Researcher: The target is a PAS domain-containing protein from Kordiimonas, possibly just one domain of it: MSSFPRDISAKIQHSLAEFSVSDVNSGNRDLLGPEASWLYDYAYRNVPTGGVPMRADLEPNDMKHLLPDVMILEPEIENGSLADIKIRLAGSRMTSFYGPVSGASLRSLNNATVVDRGFKCVAAVLTSGQPVLGHSVKMSADLPYFQVTLLFIPLVDENGKIDQIFAHFSAAPERD

The starting minibinder is: SEIYNVNVEITITNHSEEDAKLRLRVSFVGAGQTKELDFDLAAGESKTFLIIFLTPARYVDSLVVIELEDR

Predicted starting complex, target first:
Amino acid sequence: MSSFPRDISAKIQHSLAEFSVSDVNSGNRDLLGPEASWLYDYAYRNVPTGGVPMRADLEPNDMKHLLPDVMILEPEIENGSLADIKIRLAGSRMTSFYGPVSGASLRSLNNATVVDRGFKCVAAVLTSGQPVLGHSVKMSADLPYFQVTLLFIPLVDENGKIDQIFAHFSAAPERD
Amino acid sequence: SEIYNVNVEITITNHSEEDAKLRLRVSFVGAGQTKELDFDLAAGESKTFLIIFLTPARYVDSLVVIELEDR
Repeated sequence: MSSFPRDISAKIQHSLAEFSVSDVNSGNRDLLGPEASWLYDYAYRNVPTGGVPMRADLEPNDMKHLLPDVMILEPEIENGSLADIKIRLAGSRMTSFYGPVSGASLRSLNNATVVDRGFKCVAAVLTSGQPVLGHSVKMSADLPYFQVTLLFIPLVDENGKIDQIFAHFSAAPERD
Repeated sequence: SEIYNVNVEITITNHSEEDAKLRLRVSFVGAGQTKELDFDLAAGESKTFLIIFLTPARYVDSLVVIELEDR
């Protein structure tokens, strides 16, 4: 039984998921590893409540140890819908996994799961204008558990339009 | 040995004539996990939130308890 302060109702459902996508909020922020958590705070350090950071506010020299695990993504919109995602920049760990993907479409990664998850997260960012996390666990009876956390931060141009997304990727063993 | 994402989707509706500033606390009781979320909810407004818990298979059916309070 739950308590409510007023004429307020709640509907609750829970389900299992292999991959979860949500706006970053205080209830799920703990899923970010220390690097992603730092990046979130850094990106929003000069941004008024409700605002969105600009690409120009992100200084590479402040983020050197994060750069291997990032991508800068450019959504391509056709007829009001997300049609494709261009990879503008990819960090060295990303290129080690996927090859030299800078300048290519996200669809070129030849990994349908990665492509699908990327599209879901970018679409969520464009819909809400809020930073988004994606989270998955790898499950195996014979292998250690790994968690994969994605952080997608919208970036605006000088006109206030979201035209890029700063993405960070981390994987960590699951904690007992 | 299997670990799962448990998505807890919570839709909260303010049926009153007054705007509310609220704190939601969500507990996944068998797994001993609790998470909090602060939000505003205007008169008549509904909002939906997703809270994500990680749990071994034995706890996937654990009781979910929520608390709401004014903040």

All structures and binding effects here are computed, not measured.

The first variant is I52S/D70L. Binder Ile52 rests against target Ser20 and Leu31, and binder Asp70 against target Pro5. Is the predicted effect on affinity positive, negative or null?

Modeller: Strongly negative. The variant cannot be placed reliably on the target. Losing a hydrophobic side chain beside target Leu31 may be responsible, but the two edits are not separated here.

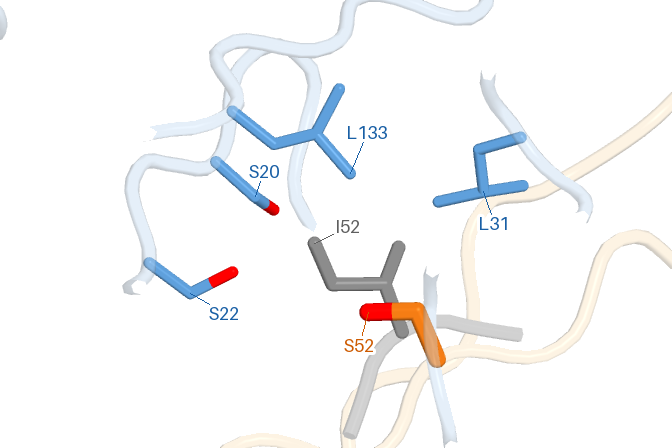
I52S beside target Ser20, Ser22, Leu31 and Leu133, with the old side chain gray, the new one orange and target residues blue. Here and below, any dashes link polar atoms that lie close in one sampled model; a bond that most other predictions lack is treated as absent in the text.

Researcher: Binder Ser27, in strand 2, has no lasting contact with the target. Is predicted binding stronger or weaker with S27T?

Modeller: Stronger, making this the best design so far. Thr27 also stays clear, though the backbone of binder Leu50 gains a hydrogen bond to target Asn25. Threonine favors strands, so it may steady the binder's sheet.

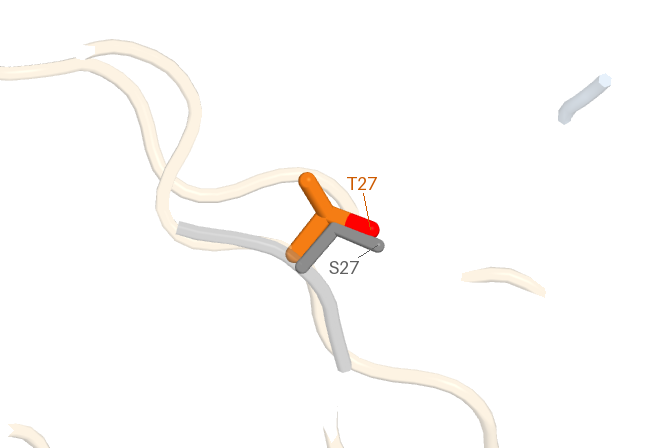
S27T, with no target residue near enough to draw.

Researcher: Consider V64I, where the binder's strand 5 valine meets target His14. Does it raise, lower or preserve predicted binding?

Modeller: Lowers it. Ile64 still meets His14, but binder Val6 loses that contact and Leu50's new hydrogen bond disappears. The extra methyl group may crowd its neighbors.

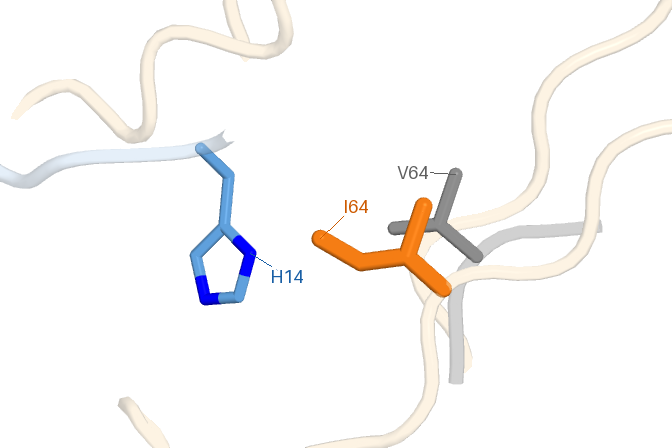
V64I beside target His14.

Researcher: In I3Q/E67V/L68H, binder Ile3 contacts target Val137 and Glu174, while binder Glu67 grazes target Met1 and Ser3. Binder Leu68 pairs backbones with target Ser3 and contacts Phe4, Pro5 and Ile8. Is this variant predicted to outperform the best design so far?

Modeller: Yes, and all three edits carry forward. Gln3 hydrogen-bonds to target Gln147 and the Arg175 backbone. Val67 takes over the pairing with target Ser3 and lies against Phe4 and Pro5, while His68 only brushes Pro5. Valine plausibly suits that nonpolar patch better than glutamate, but no edit can take sole credit.

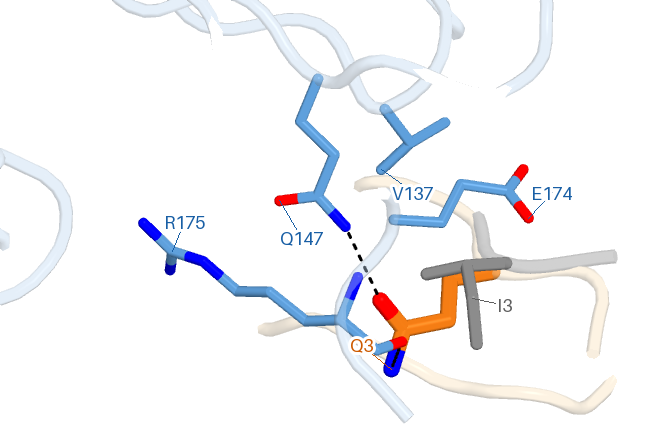
I3Q beside target Val137, Gln147, Glu174 and Arg175.

Researcher: Binder Glu9, in strand 1, pairs backbones with target Gln13. What's the likely effect of E9Q?

Modeller: No real change in predicted binding, so Glu9 stays. Gln9 keeps the pairing and adds a hydrogen bond to Gln13, perhaps worth little when water competes for the same groups.

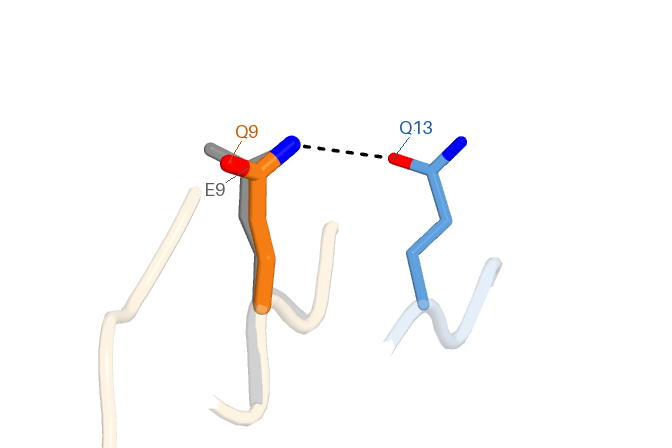
E9Q beside target Gln13.

Researcher: Binder Ile52, in strand 4, now contacts target Ser20, Asn28 and Leu31. If we introduce I52S alone, should we expect improvement?

Modeller: No, expect a large decline. Ser52 loses hold of the target, the binder shifts, and binder Asn5 no longer pairs with target Ala17. Isoleucine probably anchors the pose by burying nonpolar surface that small, polar serine cannot cover.

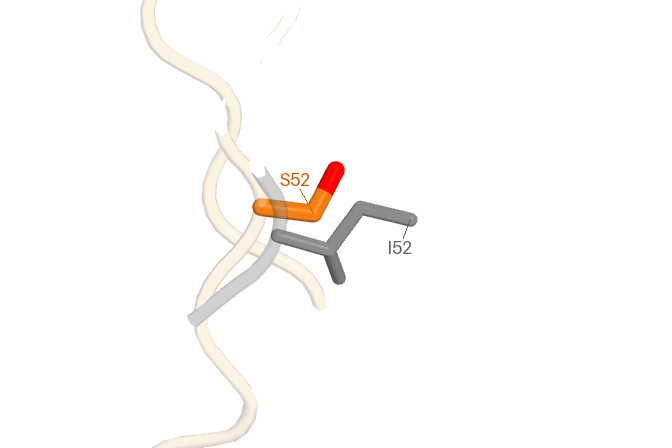
I52S, with the old binder laid onto the new pose and no target residue near enough to draw.

Researcher: In I12F/L63E, binder Ile12 skims target Ile8, Ser9 and Ala10, and binder Leu63 leans on target His14. Is the predicted effect positive, negative or null?

Modeller: Positive, so this becomes the best design so far. Phe12 reaches target Phe4 and Ala10, while Glu63 leaves the interface. The ring may fill a hydrophobic gap, though its contribution is not isolated.

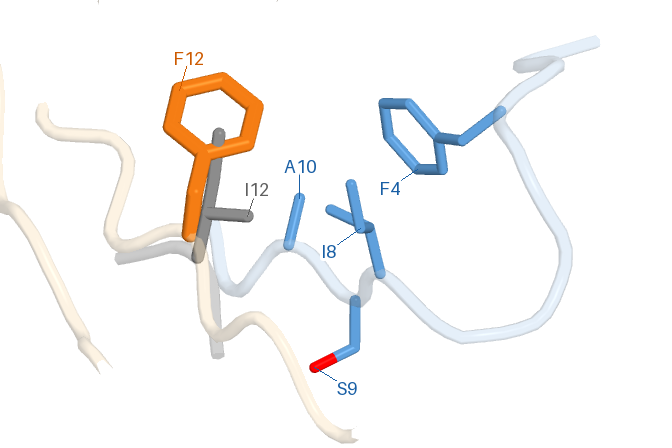
I12F beside target Phe4, Ile8, Ser9 and Ala10.

Researcher: Binder Tyr4 lies against target Leu16, and binder Val67 now only grazes target Met1 and Ser3. Is predicted binding stronger or weaker with Y4W/V67E?

Modeller: Weaker. Trp4 keeps the Leu16 contact, Glu67 holds none, and binder Phe12 parts from target Phe4. Glutamate may unsettle strand 5, but the bulkier ring could also be responsible.

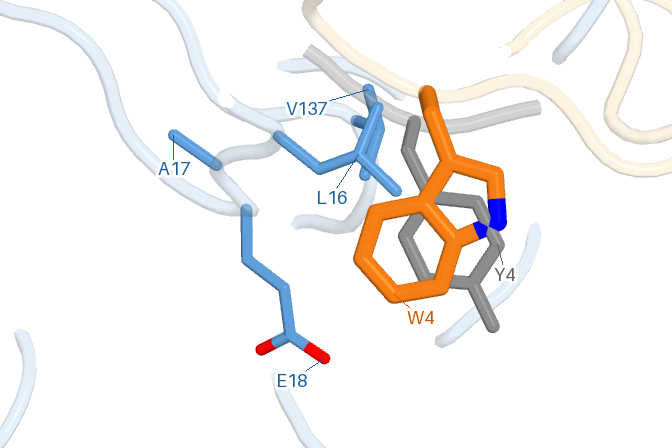
Y4W beside target Leu16, Ala17, Glu18 and Val137.

Researcher: Consider L22V, where the binder's strand 2 leucine contacts target Ile8. Does it raise, lower or preserve predicted binding?

Modeller: Lowers it. Val22 hardly reaches Ile8, suggesting that this hydrophobic contact needs leucine's length.

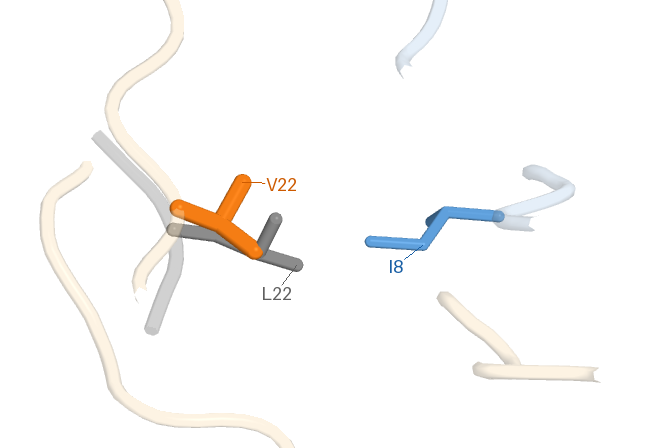
L22V beside target Ile8.

Researcher: In E9D/L37V, binder Glu9 pairs with target Gln13, and binder Leu37, in strand 3, rests against target Asn25. Is this variant predicted to outperform the best design so far?

Modeller: No, it underperforms. Asp9 keeps the pairing, but Val37 only skims the target's loop from Asn25 to Gly27. Valine's shorter reach or aspartate's poor fit in strands could explain it.

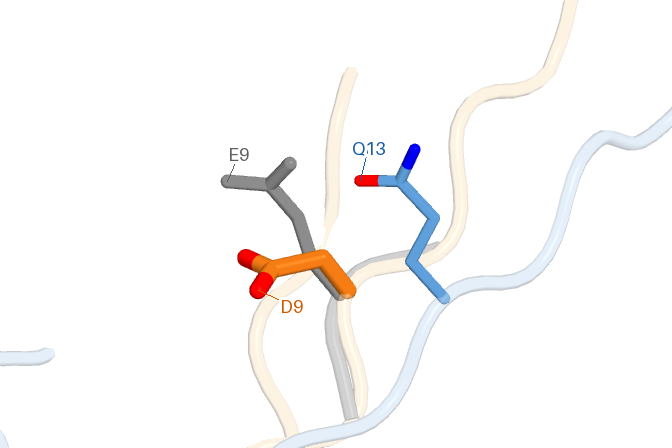
E9D beside target Gln13.

Researcher: Binder Glu2 has no regular partner, binder Asp61 brushes target His14, and binder Val67 grazes target Met1 and Ser3. What's the likely effect of E2R/D61N/V67E?

Modeller: A predicted loss in binding. Arg2 gains contact with target Tyr145, Asn61 still brushes His14, and Glu67 sits clear. Binder Phe12 again parts from target Phe4. Both variants containing V67E decline, which casts suspicion on it without isolating it.

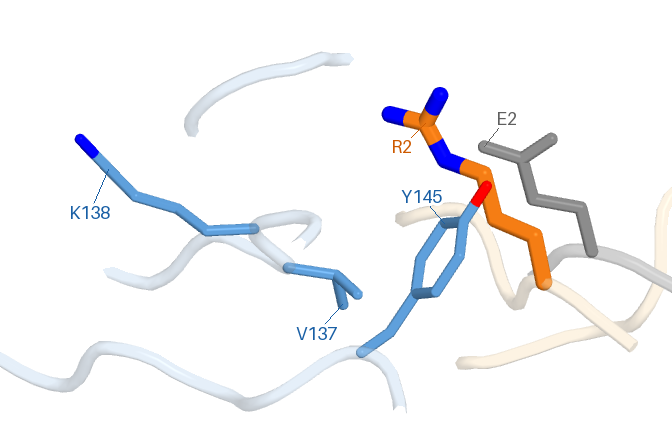
E2R beside target Val137, Lys138 and Tyr145.

Researcher: Binder Ile10 contacts target Ile12, and binder Leu37 contacts target Asn25. With I10V/L37W, should we expect improvement?

Modeller: No, expect a steep decline. Val10 retains its contact, while Trp37 moves onto target Ser26 and Gly27. Binder Glu36 and Asp38 lose backbone hydrogen bonds to Gly27 and Ser26, respectively. Tryptophan may pry that loop away, though I10V could contribute.

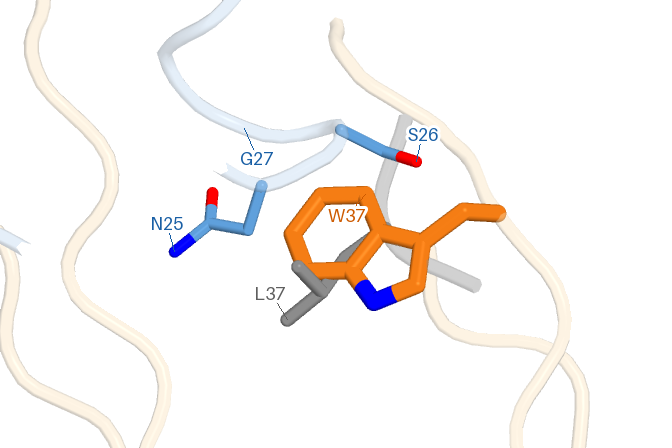
L37W beside target Asn25, Ser26 and Gly27.

Researcher: Binder Ser62, in a loop, makes a backbone hydrogen bond to target His14. Is the predicted effect of S62T positive, negative or null?

Modeller: Negative. Thr62 loses that bond and only brushes His14. Its branched side chain may disfavor the loop shape that the bond requires.

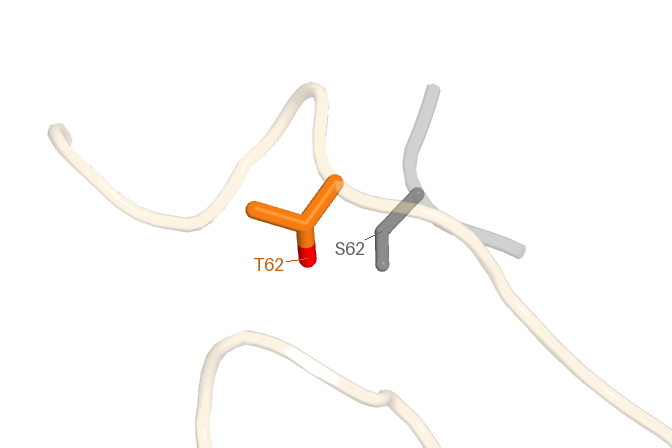
S62T, with no target residue near enough to draw.

Researcher: Binder Gln3 now skims target Val137, Gln147 and Glu174. Binder Tyr4 contacts target Leu16, and binder Val64 contacts target Ile12 and His14. Is predicted binding stronger or weaker with Q3I/Y4W/V64I?

Modeller: Weaker. On the target, Ile3 meets Glu174, Trp4 stays with Leu16, and Ile64 keeps His14 but loses Ile12. V64I has already hurt alone, so crowding there is plausible, without clearing the other edits.

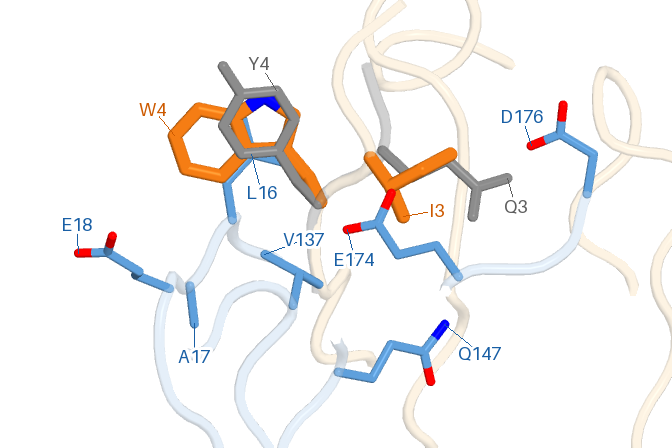
Q3I and Y4W beside target Leu16, Ala17, Glu18, Val137, Gln147, Glu174 and Asp176.

Researcher: Consider E36Y/L54F. Binder Glu36's backbone bonds to target Ser26 and Gly27, while binder Leu54 contacts target Leu31 and His135. Does this raise, lower or preserve predicted binding?

Modeller: Lowers it. Tyr36 keeps only the Gly27 bond. Phe54 retains His135 but trades Leu31 for target Val137, Gln147 and Glu174. Either the lost hydrogen bond or the lost hydrophobic partner could account for the drop.

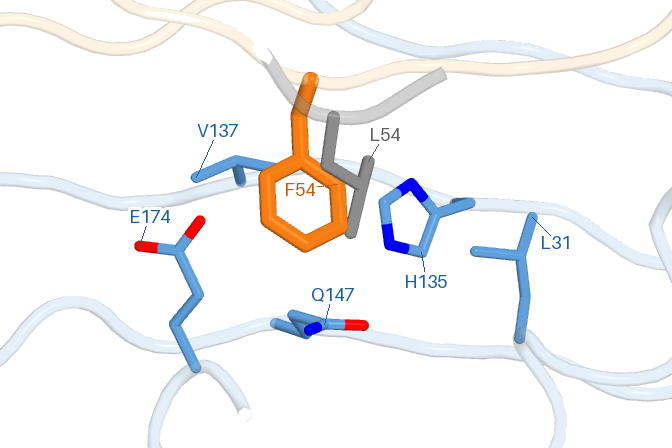
L54F beside target Leu31, His135, Val137, Gln147 and Glu174.

Researcher: Binder His68 now pairs backbones with target Ser3 and touches Pro5. Is H68I predicted to outperform the best design so far?

Modeller: No, it underperforms. Ile68 keeps both contacts and adds target Phe4 and Ile8, but binder Phe12 loses Phe4. The two side chains may compete for that patch, although the same contact also vanishes with distant edits.

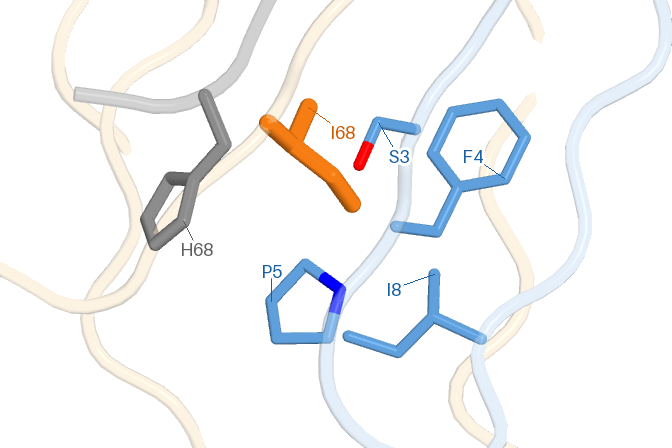
H68I beside target Ser3, Phe4, Pro5 and Ile8.

Researcher: Which design is best overall?

Modeller: The one combining S27T, I3Q/E67V/L68H and I12F/L63E. It has a confidently modelled interface and is predicted to bind far better than the start: SEQYNVNVEITFTNHSEEDAKLRLRVTFVGAGQTKELDFDLAAGESKTFLIIFLTPARYVDSEVVIVHEDR

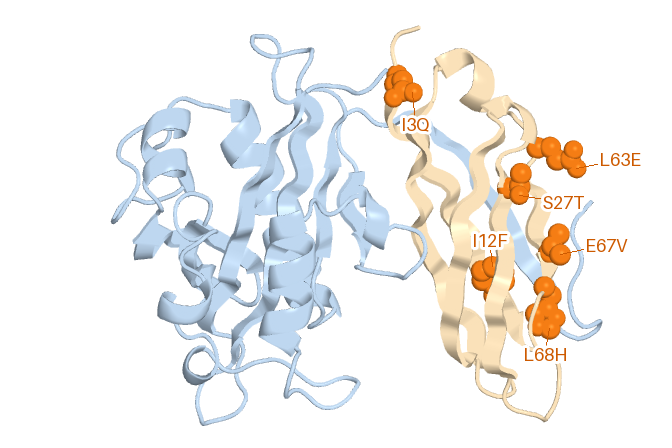
The final complex, with the target pale blue, the binder pale orange and side chains changed from the start as orange spheres.

Researcher: What does this target want from a binder?

Modeller: The predictions favor extending the target's sheet: binder residues 5, 7, 9, 11, 13 and 15 pair backbones with the target from Ala17 back to Asp7. Binder Asn5 and Asn7 add polar bonds to target Ser20, and binder Lys35 forms a salt bridge with target Asp30.

Around that seam, they favor well-sized hydrophobic side chains. The clearest is binder Ile52, against target Ser20 and Leu31, followed by binder Leu22 against target Ile8 and binder Val64 against target Ile12 and His14. Evidence from combined edits also supports binder Phe12 beside target Phe4, Leu37 beside target Asn25, and Leu54 beside target Leu31. Elsewhere in the binder, threonine is preferred at 27, serine at 62 and histidine at 68.

The predictions argue against shrinking binder positions 52 or 22, enlarging 62 or 64, and placing isoleucine at 68. Less certainly, they disfavor tryptophan at 4 or 37 and glutamate at 67. Extra contacts alone do not ensure better predicted binding.